Editing a nanobody against ribosome-binding factor A

The target, ribosome-binding factor A from Thermotogae: MASSYRKEMLESEIKKVLTVTLSSYTSYNDSLGMVSIVRVELTKDKRFATVFVSLMGPDESKKKLVKRLNEDKGIFRTAIAKNIRLFKAPEIRFKEDIGIEASLRVAQLLEKIERERTNTKDE

The starting nanobody (VHH): DVQLVESGGGLVQAGGSLRLSCAASGFTFSYYYMYWGRQAPGKGREWVSGINSEGNNTAYASSVKGRFTISRDNAKNTLYLQMNNLKPEDTALYYCVKDAYSVYDDDDDDDEEDYWGQGTQVTVSS

The site combines a helical stretch of the target (Y5, R6, M9, L10, S12, E13, K16) with loops carrying A2 and S3, K44 to R47, and I84 to F87. The nanobody's CDR1 and CDR2 lie mostly against the helix, while its acidic CDR3 reaches the target's R6, K46, R47, R85 and F87. Numbering runs sequentially along each chain and follows no antibody scheme.

All structures and binding outcomes here are computed by a model, and none is measured. Every edit is to the nanobody, and each design is compared with its parent, the best design up to that point.

1. What does V103->M in CDR3 do? It makes a far poorer predicted binder. In the parent, V103 rests against the target's R85, and its backbone hydrogen-bonds to the backbone of F87. With methionine, the model cannot place the nanobody reliably. A longer, more flexible side chain may not fit where the compact valine sits.

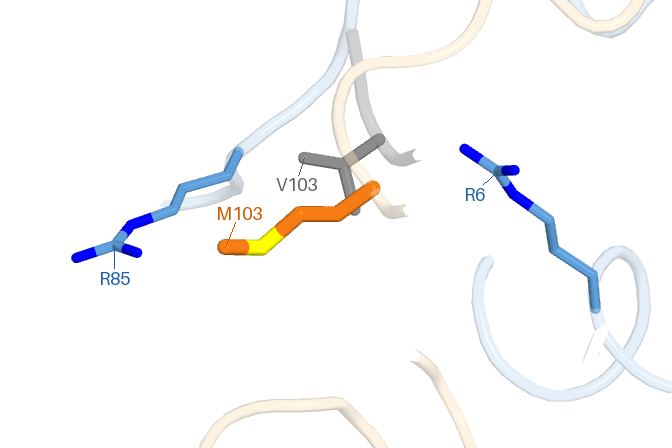
V103->M beside target R6 and R85, with the old side chain gray, the new one orange and target residues blue. Here and below, any dashes link polar atoms that lie close in one sampled model; some don't hold up in repeat predictions, and the text doesn't count them.

2. How does Y35->M + E54->D + D114->H, one edit in each CDR, fare? It is predicted to weaken binding greatly, and no dependable complex emerges. The parent's Y35 lies against target Y5 and M9 and hydrogen-bonds to the R6 backbone, a bond that needs the hydroxyl methionine lacks. E54 forms a salt bridge with target R85, which the shorter aspartate may struggle to reach. D114 only grazes target M1. Any of the three edits could contribute.

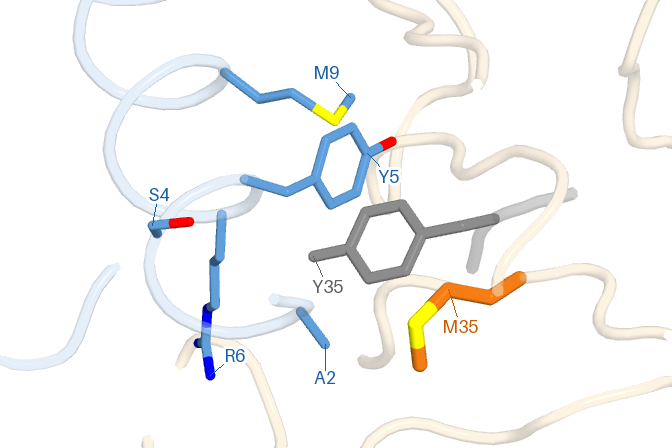
Y35->M with target Y5, R6 and M9.

3. What follows from G50->I in CDR2 + D99->N in CDR3? The pair is expected to reduce affinity sharply, and the binding position becomes uncertain. G50 just brushes target M9, and isoleucine adds bulk where there may be little room. D99 lies against target R6, and asparagine keeps its shape but removes the negative charge that suits an arginine. This design cannot separate crowding from lost charge.

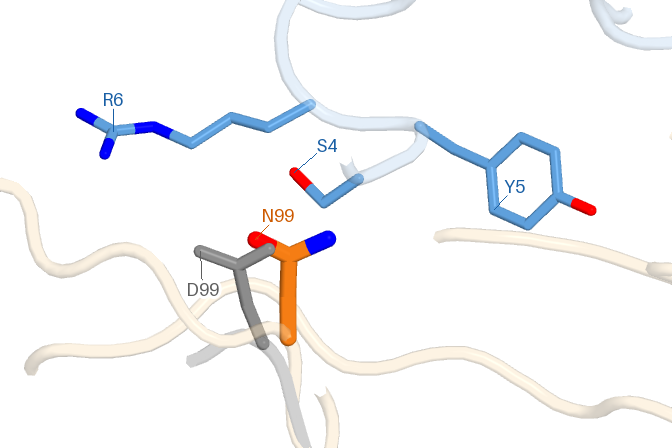
D99->N with target S4, Y5 and R6.

4. What happens with D105->F + D109->I + D114->V, all in CDR3? The result is a much poorer predicted binder, with no trustworthy placement. The old contacts explain little: D105 and D114 only skim target F87 and M1, and D109 has no lasting partner. Trading three acids for hydrophobic residues might reshape the loop or lessen its attraction to the basic site.

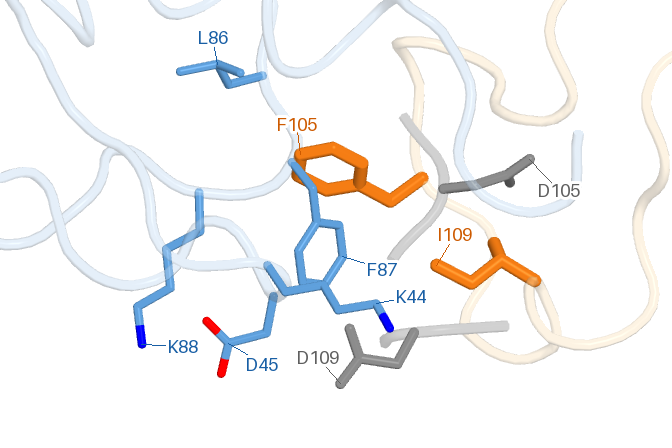
D105->F + D109->I near target K44, D45 and F87.

5. What is the effect of Y31->N + N57->F + D108->T, spread over the three CDRs? It is predicted to strengthen binding, and this design becomes the parent. N57 touched target E13 and hydrogen-bonded to K16, whereas F57 spreads across M9, S12, E13 and K16. An aromatic ring suits methionine and the carbon stems of long charged side chains. T108 gives up a salt bridge with target R47 and rests on D45, while position 31 has no steady contact before or after.

Elsewhere, the nanobody's D99 and D110 gain salt bridges with R6 and K46, while Y35 loses contact with M9 and S102 loses its hydrogen bond to R6. The wider packing of F57 is a plausible cause of the gain, but the edit is not tested alone.

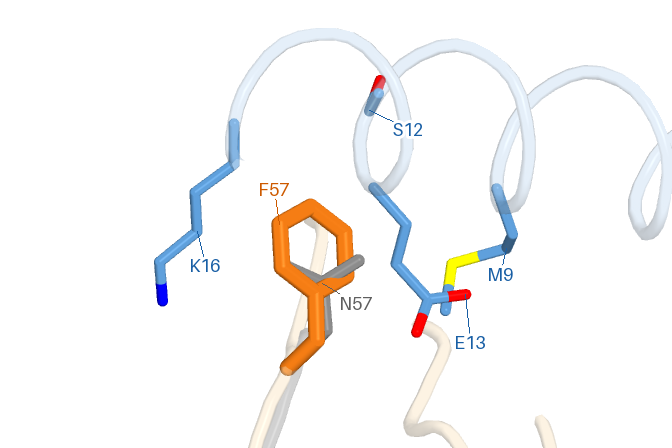
N57->F with target M9, S12, E13 and K16.

6. How does N56->T + F57->D + D106->N, in CDR2 and CDR3, compare? It is a poorer predicted binder. D57 forms a salt bridge with target K16, but it gives up the ring's contact with M9 and S12 and puts a negative charge beside E13. T56 loses a faint touch on K16, and N106 still lies against target F87. The nanobody's S30 gains a backbone hydrogen bond to R85, while the D99 and D110 salt bridges disappear. Lost packing and charge repulsion probably outweigh the new bonds.

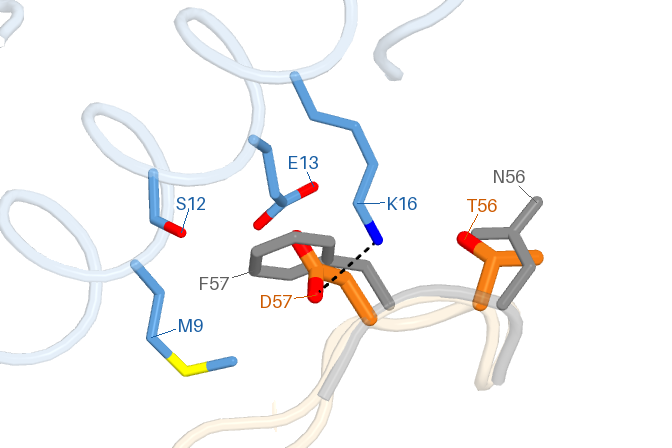
N56->T + F57->D near target M9, S12, E13 and K16.

7. What comes of V103->G in CDR3? It is expected to reduce affinity. Glycine keeps the backbone hydrogen bond with target F87 but has no side chain to lay against R85. Other contacts shift: the nanobody's Y104 settles on R85 as E54 loses its packing there, Y33 moves from R6 to L10, and D107 loses its salt bridge with K46. The backbone bond alone seems unable to replace what valine provides.

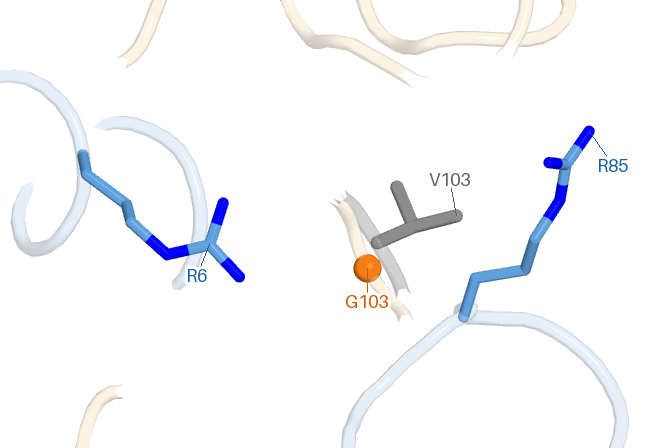
V103->G with target R6 and R85.

8. And V103->L at the same position? It is predicted to weaken binding severely. The model finds no convincing complex to replace the one in which valine meets target R85 and F87. Leucine is hydrophobic too, but it is longer and branches farther from the backbone. Taken with methionine, this suggests that shape matters here as well as hydrophobicity.

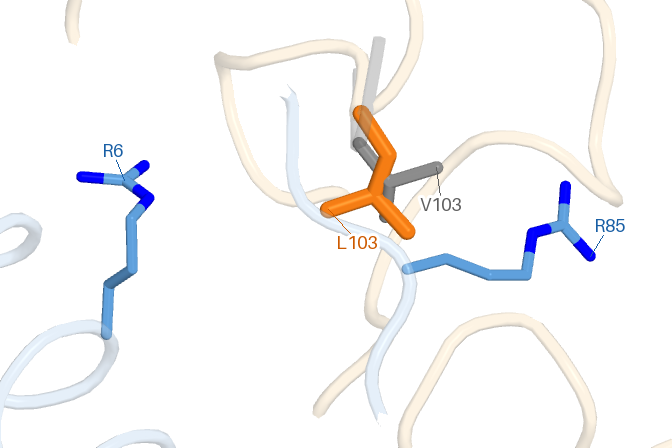
V103->L with target R6 and R85.

9. What does D114->N, late in CDR3, change? It gives a better predicted binder and is carried forward. D114 has no steady target contact in the parent, and N114 only grazes target S3 and Y5. Such light contact does not account for the gain. Removing a charge with no target partner, while keeping the side chain's shape, may help.

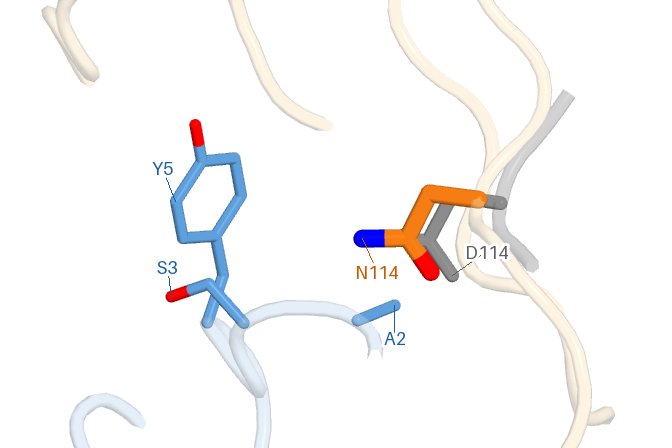
D114->N with target A2, S3 and Y5.

10. How does D99->Q in CDR3 turn out? It is expected to reduce affinity greatly, leaving the nanobody without a reliable placement. D99 sits against target R6, and glutamine is both longer and neutral. This single edit, along with the earlier design containing asparagine, suggests that a short acid is what suits this spot.

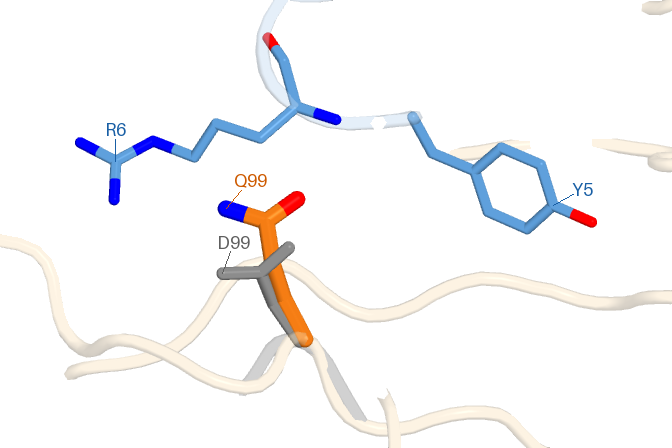
D99->Q with target Y5 and R6.

11. What about D105->G + D107->S + N114->S in CDR3? This is a far poorer predicted binder, and its complex cannot be modelled with confidence. The parent's D107 forms salt bridges with target R6 and K46, which serine cannot do. D105 and N114 make only glancing contacts. Losing D107 is the likeliest cause, though the other edits may also disturb the loop.

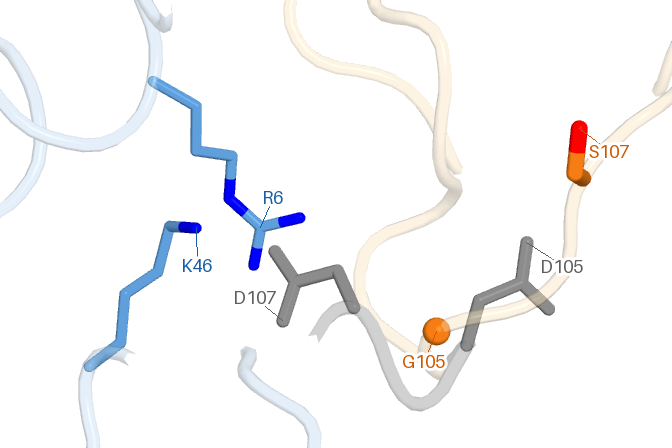
D105->G + D107->S with target R6 and K46.

12. Where does Y101->G + Y104->E in CDR3 lead? It is expected to enhance affinity, and the design becomes the new parent. Y104 lay against target R85 and hydrogen-bonded to it, and E104 replaces those contacts with a salt bridge. Position 101 only brushes target R6 as either residue, so its ring apparently offers the interface little. The nanobody's D110 loses its salt bridge with K46. The new charge pair is a reasonable explanation, although glycine may also let the loop settle differently.

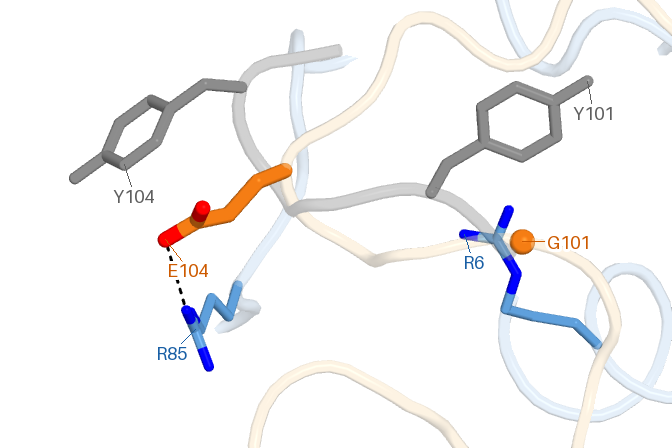
Y101->G + Y104->E with target R6 and R85.

13. What does S53->Q in CDR2 bring? It is predicted to weaken binding. S53 hardly reaches target R85, whereas Q53 lies against it and hydrogen-bonds to its backbone. The nanobody's E54 also gains a salt bridge with R85, and T108 gains contact with D45. However, E104 loses its own bridge to R85, and V103 loses the backbone bond with F87. The new CDR2 contacts seem to come at the expense of more valuable ones in CDR3.

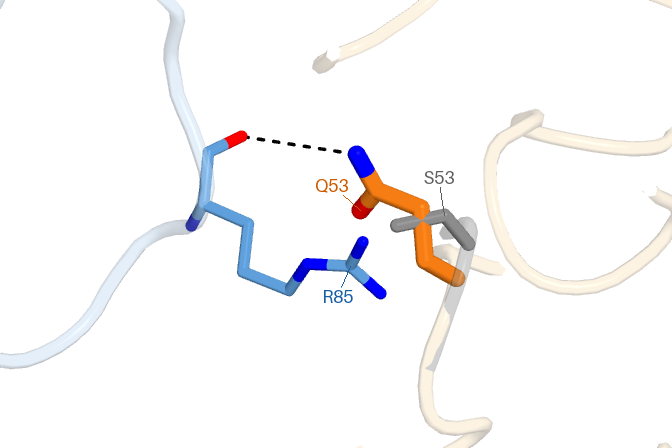
S53->Q with target R85.

14. How does V103->T in CDR3 perform? It makes a much poorer predicted binder. Threonine keeps the backbone bond with target F87, but a hydrogen bond to R85 replaces valine's packing, and the nanobody's D107 loses its salt bridge with K46. Threonine is close to valine in shape, with a hydroxyl in place of one methyl group, so the position appears to need a nonpolar surface as well as the right size.

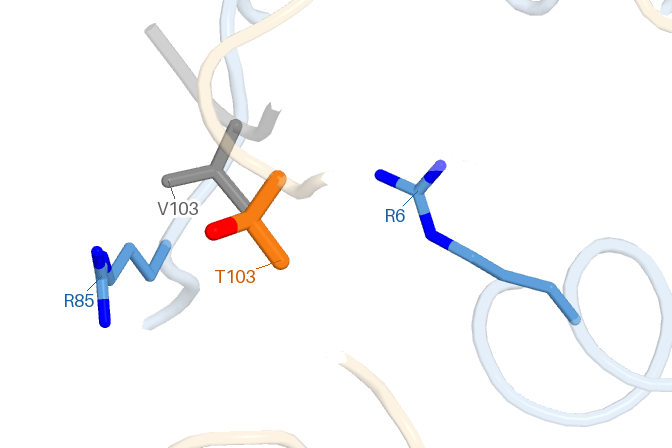
V103->T with target R6 and R85.

15. What results from F57->K in CDR2 + D106->Y in CDR3? The pair is predicted to weaken binding heavily, and no credible complex remains. Lysine removes the ring that covers target M9, S12, E13 and K16, and could bring a positive charge near K16. D106 rests on target F87 and forms a salt bridge with R47, which tyrosine cannot keep. Either edit could be costly.

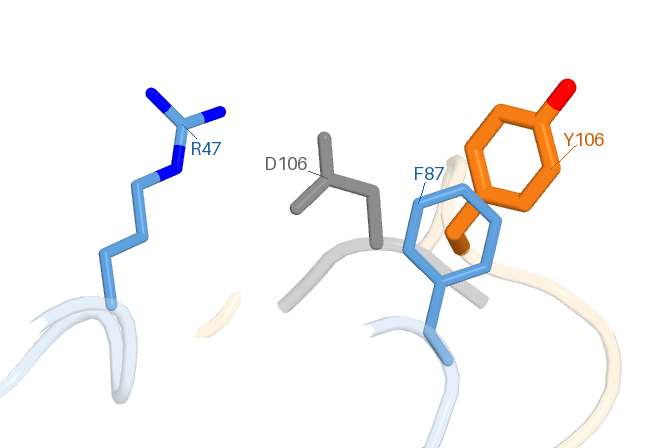
D106->Y with target R47 and F87.

16. What is the outcome of Y33->K + S53->I + D105->N, one edit per CDR? It is expected to reduce affinity by a wide margin, with no well-defined binding position. The parent's Y33 lies across target R6, M9 and E13 and hydrogen-bonds to E13. Lysine might pair with E13, but it lacks the ring and could be repelled by R6. S53 and D105 have only marginal contacts, so Y33 is the main suspect, though the extra bulk of I53 near target R85 may contribute.

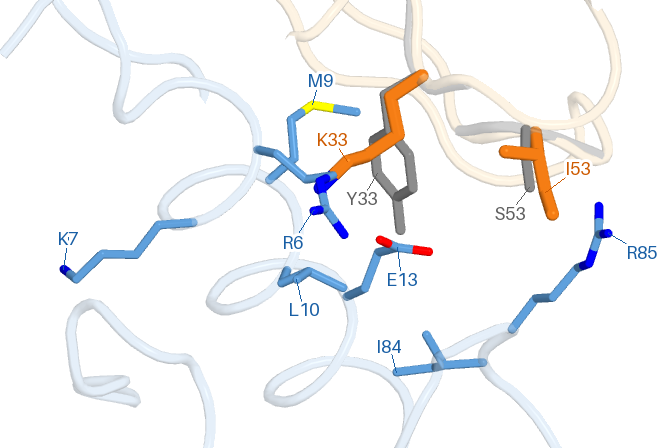
Y33->K + S53->I near target R6, M9, E13 and R85.

17. What does F57->K in CDR2 + G101->A in CDR3 do? It yields a far poorer predicted binder that the model cannot position with confidence. F57's broad contact with the target helix is removed, while alanine adds just a methyl group to a residue that skims target R6. Both designs containing K57 fare badly, which points toward that edit, although alanine could also restrict a turn that glycine allows.

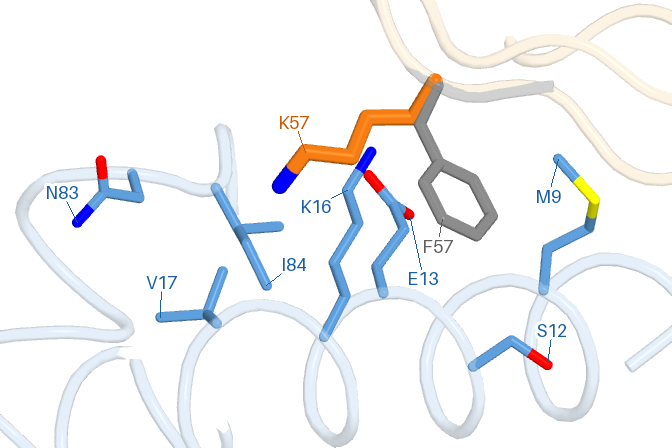
F57->K with target M9, S12, E13 and K16.

The best design overall is design 12, a far better predicted binder than the start, with a confidently modelled interface. It carries Y31->N + N57->F + Y101->G + Y104->E + D108->T + D114->N.

Its sequence: DVQLVESGGGLVQAGGSLRLSCAASGFTFSNYYMYWGRQAPGKGREWVSGINSEGNFTAYASSVKGRFTISRDNAKNTLYLQMNNLKPEDTALYYCVKDAGSVEDDDTDDDEENYWGQGTQVTVSS

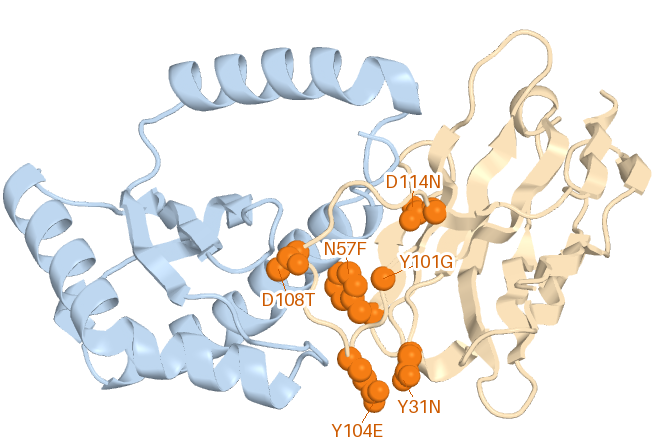
The whole final complex, with the target pale blue, the nanobody pale orange and side chains that differ from the start as orange spheres.

Against the target's helix, the predictions favor aromatic side chains. The nanobody's Y33 and F57 cover the surface around M9 and E13, while Y35, W47 and W116 gather on Y5. Y33 and N52 add hydrogen bonds to E13.

At the target's basic residues, they favor well-placed acids: the nanobody's D99 for R6, E104 for R85, D106 for R47, and D107 for R6 and K46. Target R85 also takes hydrogen bonds from N31 and the S30 backbone. Position 103 does best with valine, small and nonpolar, lying against R85 while its backbone pairs with F87. Away from these charge pairs, neutral asparagine is preferred to aspartate at 114.

The predictions disfavor a longer, smaller or polar residue at 103, loss of the acid at 99, and glutamine at 53. Designs that put a charge at 57, replace Y33 or Y35, or strip several acids from CDR3 also do worse, though these changes appear only in combinations. An added hydrogen bond or salt bridge is a poor trade in these models when it costs existing packing or the backbone pairing with F87.